Client: The site on this HTH luxR-type domain-containing protein from Actinomycetes poses a mixed chemical problem. A binder has to accommodate arginines, an aspartate and hydrophobic side chains on helices, along with a strand whose backbone offers hydrogen bonds.

The target is: MVGKPVLDEEDLRLLRLLAAGLPLETVARQLGLSERTVRRRIRAVCDRLGVNAPIQAVVWAVRRGML

The starting nanobody is: DVQLQESGGGLVQAGGSLRLSCAASGSISSFDVVGWWRQAPGKEREFVARINSGGVTKLADSVKGRFTISIDSAENTLALQMNRLKPEDTAVYYCFAMNIYEYWGQGTQVTVSS

The two are predicted to dock like this:
Amino acid sequence: MVGKPVLDEEDLRLLRLLAAGLPLETVARQLGLSERTVRRRIRAVCDRLGVNAPIQAVVWAVRRGML
Amino acid sequence: DVQLQESGGGLVQAGGSLRLSCAASGSISSFDVVGWWRQAPGKEREFVARINSGGVTKLADSVKGRFTISIDSAENTLALQMNRLKPEDTAVYYCFAMNIYEYWGQGTQVTVSS
């Protein structure tokens, strides 16, 4: 059985906005979420990828051709 | 195919200890990240602990000093030693592994009574 991709479409959309260098307020507005919710989702992505910072999550995804 | 199977859950009194184990159908050392997450009723699944392929560990602040994560390469198992358990630790605990795909176990219930 093939596992689920570790980054789903919502995760990838979040990471693309971060990779574009958008301020967190703008990221939250574009996603229709609060900044608190965006921060929580970023932390969850980082914990699943085993990285400590959002830029590391973006780099992880870029290196694998996901962005 | 990767299958993860948790064991060691159960009912324990506050202040007690439990050791959870996770057996993997493939080599645990082949994953970039292995770890434990938990979900209490009515809450989102939350991070508990992880080990990266370099052996670097991280624990959630709520469990630091009480929980220890380890890999037994000889038995190909991931373990979570849980000491000084509190009722707030009551949750279903999930084994997690990731290399580009994520894999989850079915979960094991840990219940801590006061």

Consultant: Every structure and binding effect here comes from computation rather than measurement. Numbering is sequential along each chain, with no antibody scheme. We compare each mutant with the parent, meaning the best design so far.

Client: In the binder's CDR2, R50 rests against target G50 and hydrogen-bonds to target N52, while K58 forms a salt bridge with target D47. True or false: R50K with K58Y changes binding very little.

Consultant: False; predicted binding deteriorates, and the parent stays. No reliable pose emerges. Tyrosine cannot keep the salt bridge, and lysine offers fewer hydrogen bonds than arginine, so either edit could be responsible.

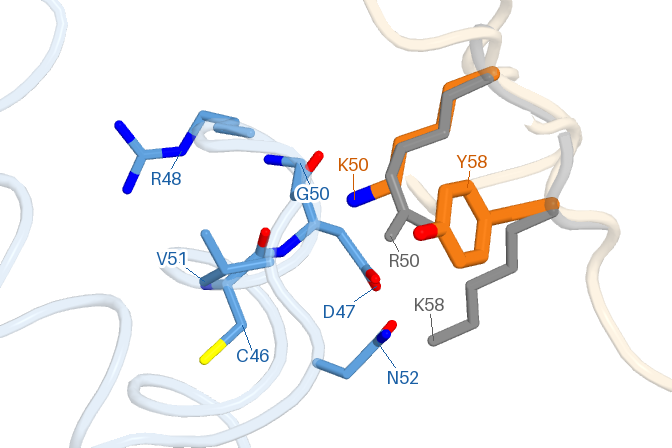
R50K and K58Y are overlaid on the parent's pose near target D47, G50 and N52, with old side chains gray, new ones orange and target residues blue. In every panel, a dashed line is a polar contact in that particular model; the text goes by what most predictions agree on, which may be fewer bonds.

Client: Binder Y103, in CDR3, lies against target G3. If we make Y103F, do we lose affinity?

Consultant: No, predicted affinity is kept, though without a gain the edit is not adopted. Phenylalanine still meets G3, suggesting that the hydroxyl adds little.

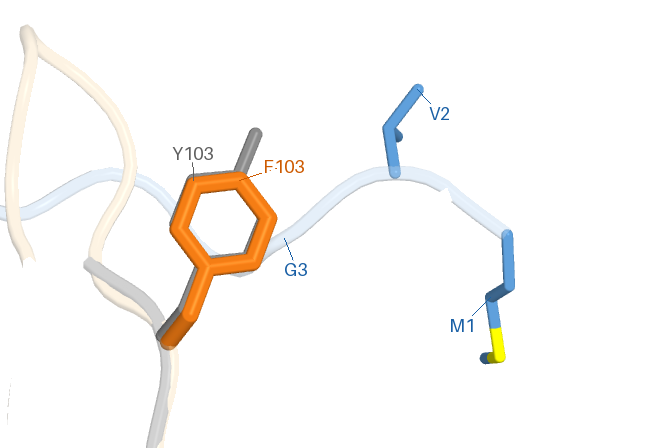
Y103F is shown with target M1, V2 and G3.

Client: Binder F96, in CDR3, presses against target R48. Does F96L weaken or strengthen binding?

Consultant: It weakens it in the prediction, so F96 stays. The mutant cannot be placed with confidence, but a flat ring plausibly suits arginine's flat charged group better than a branched chain does.

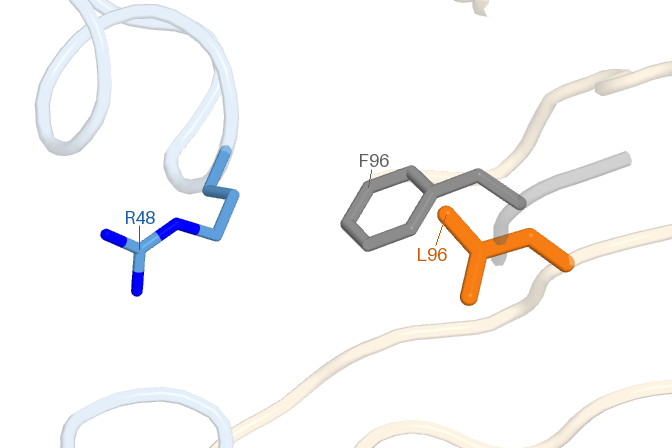
F96L is shown with target R48.

Client: Also in CDR3, M98 touches target V6, L49 and W60, while N99 has no lasting contact. How is the thermodynamic favourability of binding affected by M98I with N99D?

Consultant: It goes down sharply in the model, and neither edit is kept. There is no dependable pose. Isoleucine may fit that hydrophobic patch less well than flexible methionine, or the new charge may disturb the loop.

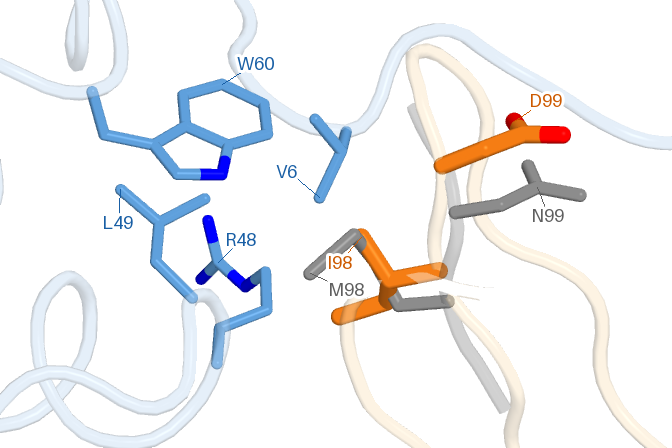
M98I and N99D are shown with target V6, R48, L49 and W60.

Client: Back to binder Y103, against target G3. True or false: Y103S changes binding very little.

Consultant: True, as predicted here, and the parent stays. Serine makes no steady contact, and binder D1 loses its hydrogen bond to the backbone of target M1. Both the ring and that bond appear dispensable.

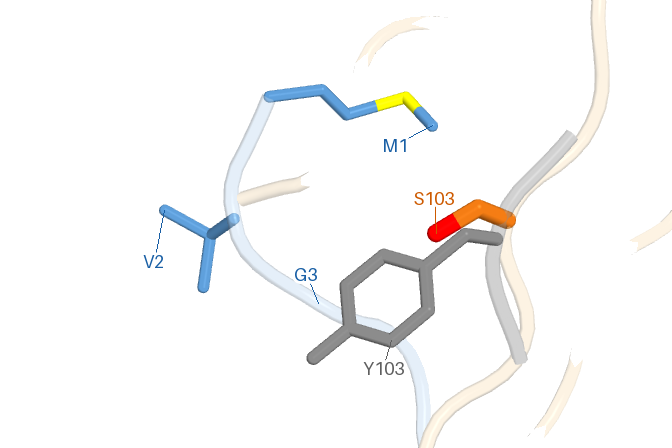
Y103S is shown with target M1, V2 and G3.

Client: In CDR1, binder V33 grazes target R48, L49 and G50. If we combine V33I with M98I, replacing the methionine on target V6, L49 and W60, do we lose affinity?

Consultant: Yes, predicted affinity falls, and both edits are dropped. The pose is uncertain. M98I now appears in two poorer mutants, which casts suspicion on it, but neither separates it from its partner.

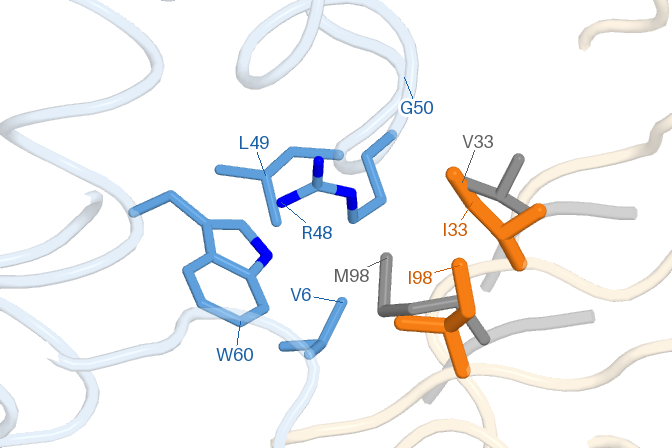
V33I and M98I are shown with target V6, R48, L49, G50 and W60.

Client: Binder D32, in CDR1, only brushes target R64. Does D32G weaken or strengthen binding?

Consultant: Neither; predicted binding is steady, so the parent remains. Glycine has no stable contact, and the bond from binder D1 to target M1 again disappears. Despite their opposite charges, the aspartate seems to gain little from R64.

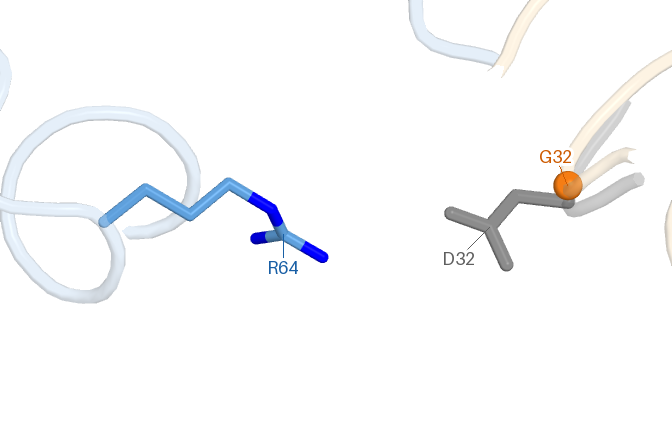
D32G is shown with target R64.

Client: How is the favourability of binding affected by F96I, which replaces the binder's ring against target R48?

Consultant: It is predicted to drop steeply, with no trustworthy pose, and F96 is retained. Leucine and isoleucine both fall short, so hydrophobicity alone seems insufficient. The ring's shape, or its attraction to a cation, probably matters.

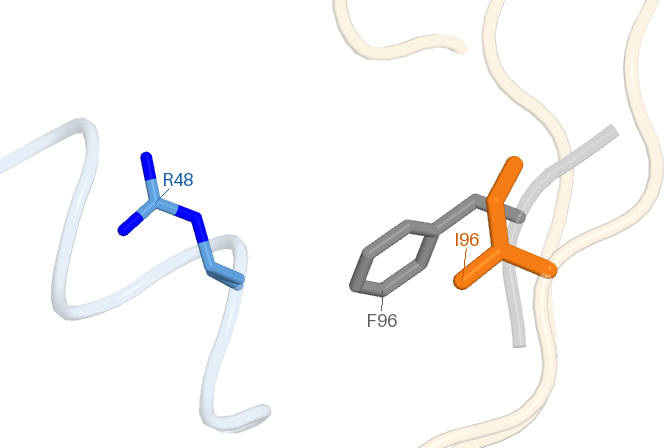
F96I is shown with target R48.

Client: Binder Y101, in CDR3, lies along target G3, K4 and P5. True or false: Y101K changes binding very little.

Consultant: False; predicted binding improves, and this mutant becomes the parent. Lysine keeps G3 and K4 but leaves P5. Binder I100 gains contact with target W60 and R64, and binder Y103 with target V2, while binder D1 loses its hydrogen bond to target M1. The benefit may come from the loop settling differently, since lysine itself finds no new partner.

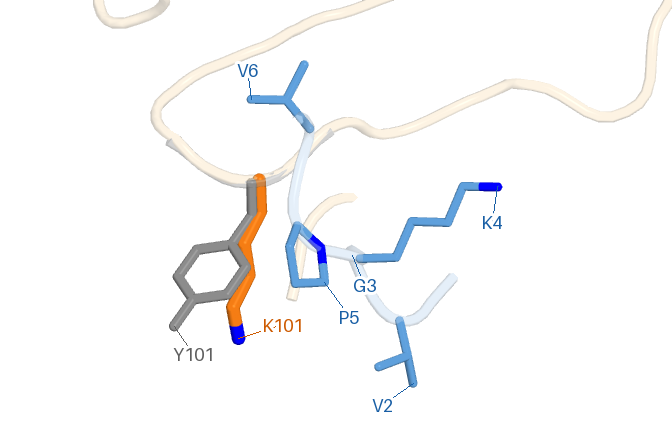
Y101K is shown with target V2 through V6.

Client: In this parent, binder R50 touches target G50 and hydrogen-bonds to the target's N52 and V51 backbone. If we make R50V, do we lose affinity?

Consultant: Yes, predicted affinity falls a long way, so R50 stays. No convincing pose is found. Valine is short and its side chain cannot donate hydrogen bonds, which probably leaves this target loop without its polar partner.

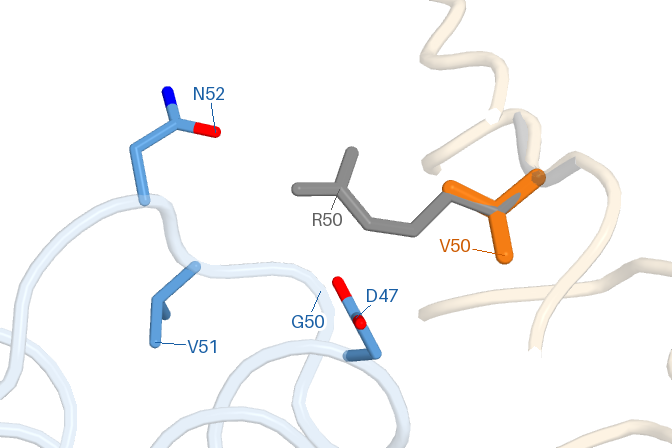
R50V is overlaid on the parent's pose near target D47, G50, V51 and N52.

Client: Binder D32 still just skims target R64. Does D32R weaken or strengthen binding?

Consultant: It strengthens predicted binding and joins Y101K in the parent. Arginine hydrogen-bonds to the backbone of target L49, although binder M98 loses touch with target W60. Because glycine here changes little, the gain likely comes from reaching that backbone rather than from removing the acid.

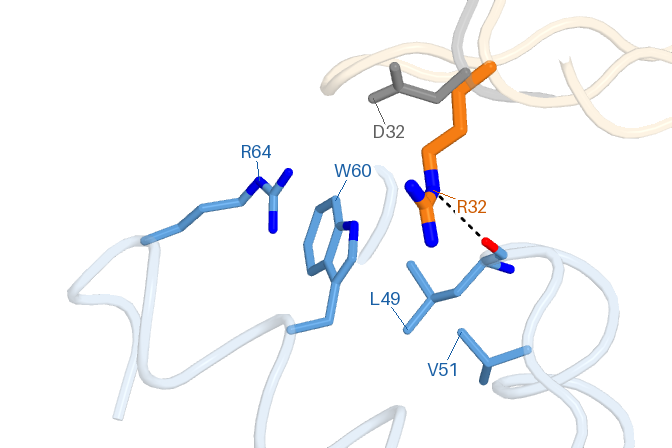
D32R is shown with target L49, V51, W60 and R64.

Client: In CDR2, binder G54 has no steady contact, and K58 pairs with target D47. How is the favourability of binding affected by G54D with K58R?

Consultant: It goes up in the model, and both edits are carried forward. R58 keeps the salt bridge, while D54 finds no steady partner. Binder R50 now leans on target D47, and binder D1 on target M1, but binder I100 loses target W60 and its backbone bond to target V6. Arginine may organise the surface around D47 better, though neither edit can be credited alone.

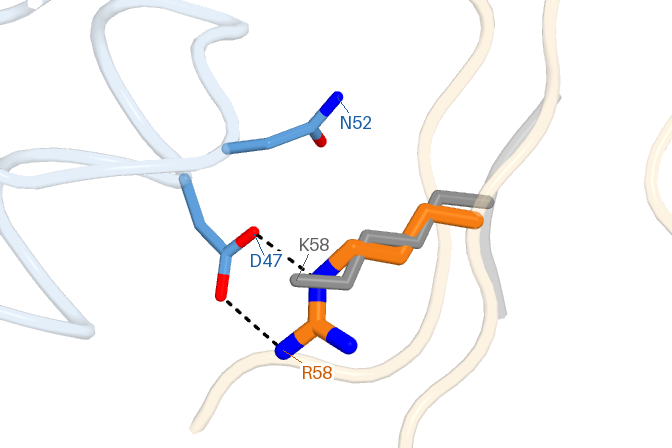
K58R is shown with target D47 and N52.

Client: Binder I100 now rests on target R64, and binder K101 on target G3 and K4. True or false: I100V with K101Y changes binding very little.

Consultant: True, by prediction, so the parent stands. Valine keeps R64 and restores the backbone bond to target V6, and tyrosine regains target P5. Added contacts need not mean a better design.

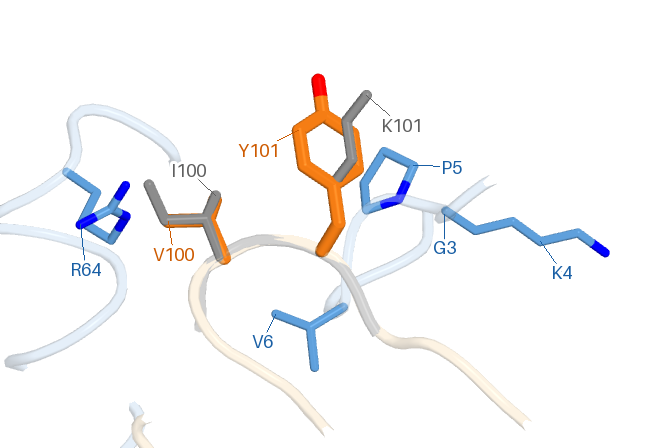
I100V and K101Y are shown with target G3 through V6 and R64.

Client: Binder V33 lightly touches target D47 through G50. If we make V33I with K101Y, again replacing the lysine on target G3 and K4, do we lose affinity?

Consultant: Yes, predicted affinity falls greatly, and the pair is rejected. Isoleucine sits against target L49 and G50, tyrosine reaches target P5, and binder I100 regains its bond to target V6. However, binder R50 loses its packing against target D47 and its bond to the target V51 backbone. The extra bulk at position 33 may be displacing that arginine.

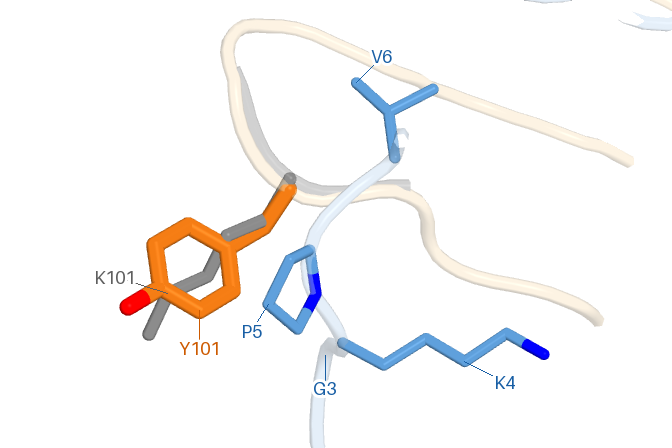
K101Y is shown with target G3, K4, P5 and V6.

Client: Does K101Y alone, at that same contact with target G3 and K4, weaken or strengthen binding?

Consultant: Neither; modelled binding is steady, and K101 stays. The contact with target P5 and the bond from binder I100 to target V6 both return. This points to V33I as the cause of the previous drop. Lysine's earlier advantage seems to depend on the surrounding sequence, in a way the contacts do not explain.

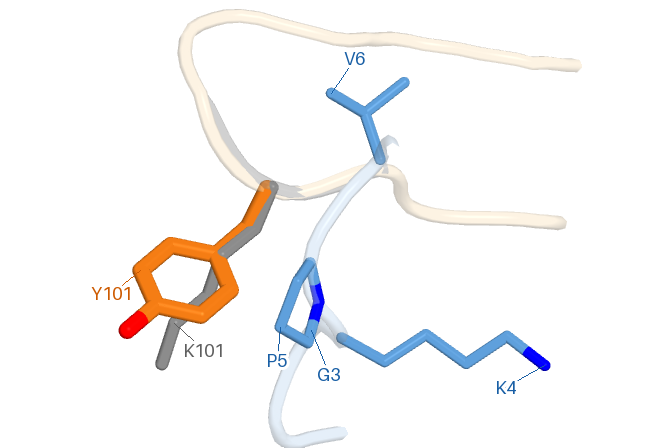
K101Y is shown beside target G3 through V6.

Client: Binder R50 now forms a salt bridge with target D47 and engages target G50, V51 and N52. The binder's own N52 touches target G50 and hydrogen-bonds to its backbone. How is the favourability of binding affected by R50K with N52G?

Consultant: It is computed to fall sharply, and the parent is unchanged. No reliable pose remains. Lysine keeps the charge but may not sustain arginine's network, and glycine removes the neighbouring amide side chain. Their separate costs are unknown.

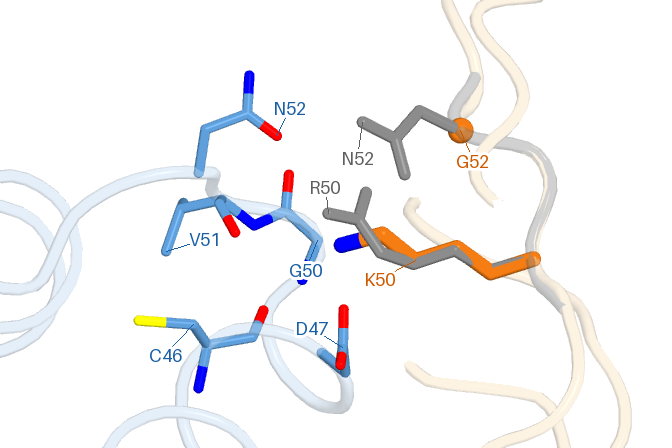
R50K and N52G are overlaid on the parent's pose near target D47, G50, V51 and N52.

Client: Which design comes out best overall?

Consultant: The one carrying D32R, G54D, K58R and Y101K. It is predicted to bind far better than the start, with a confidently modelled interface.

Its sequence is: DVQLQESGGGLVQAGGSLRLSCAASGSISSFRVVGWWRQAPGKEREFVARINSDGVTRLADSVKGRFTISIDSAENTLALQMNRLKPEDTAVYYCFAMNIKEYWGQGTQVTVSS

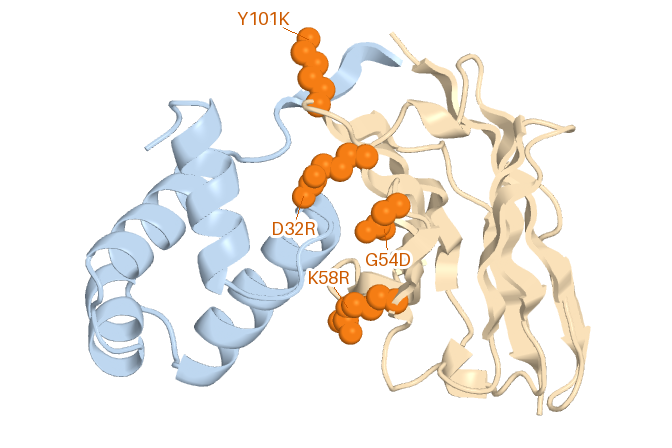
The final complex is shown with the target pale blue, the binder pale orange and side chains that differ from the start as orange spheres.

Client: So what does this target want from a binder?

Consultant: The predictions favour arginine at binder position 50, linking target D47 to the loop from G50 to N52, and an aromatic ring at 96 against target R48. They also favour arginine at 32, reaching the target L49 backbone, and arginine at 58 against target D47, a gain seen only together with D54. Binder M98 on the hydrophobic patch and binder N52 on the loop look worth keeping, though that evidence comes from paired edits.

Other modelled contacts are untested: binder W37 and F47 cover the helix around target D47, binder E44 pairs with target R40, and binder E102 bonds to target R48 and the target K4 backbone. Binder positions 101 and 103 are more forgiving. The predictions argue against branched aliphatic residues at 96, shortening the side chain at 50, and enlarging valine to isoleucine at 33.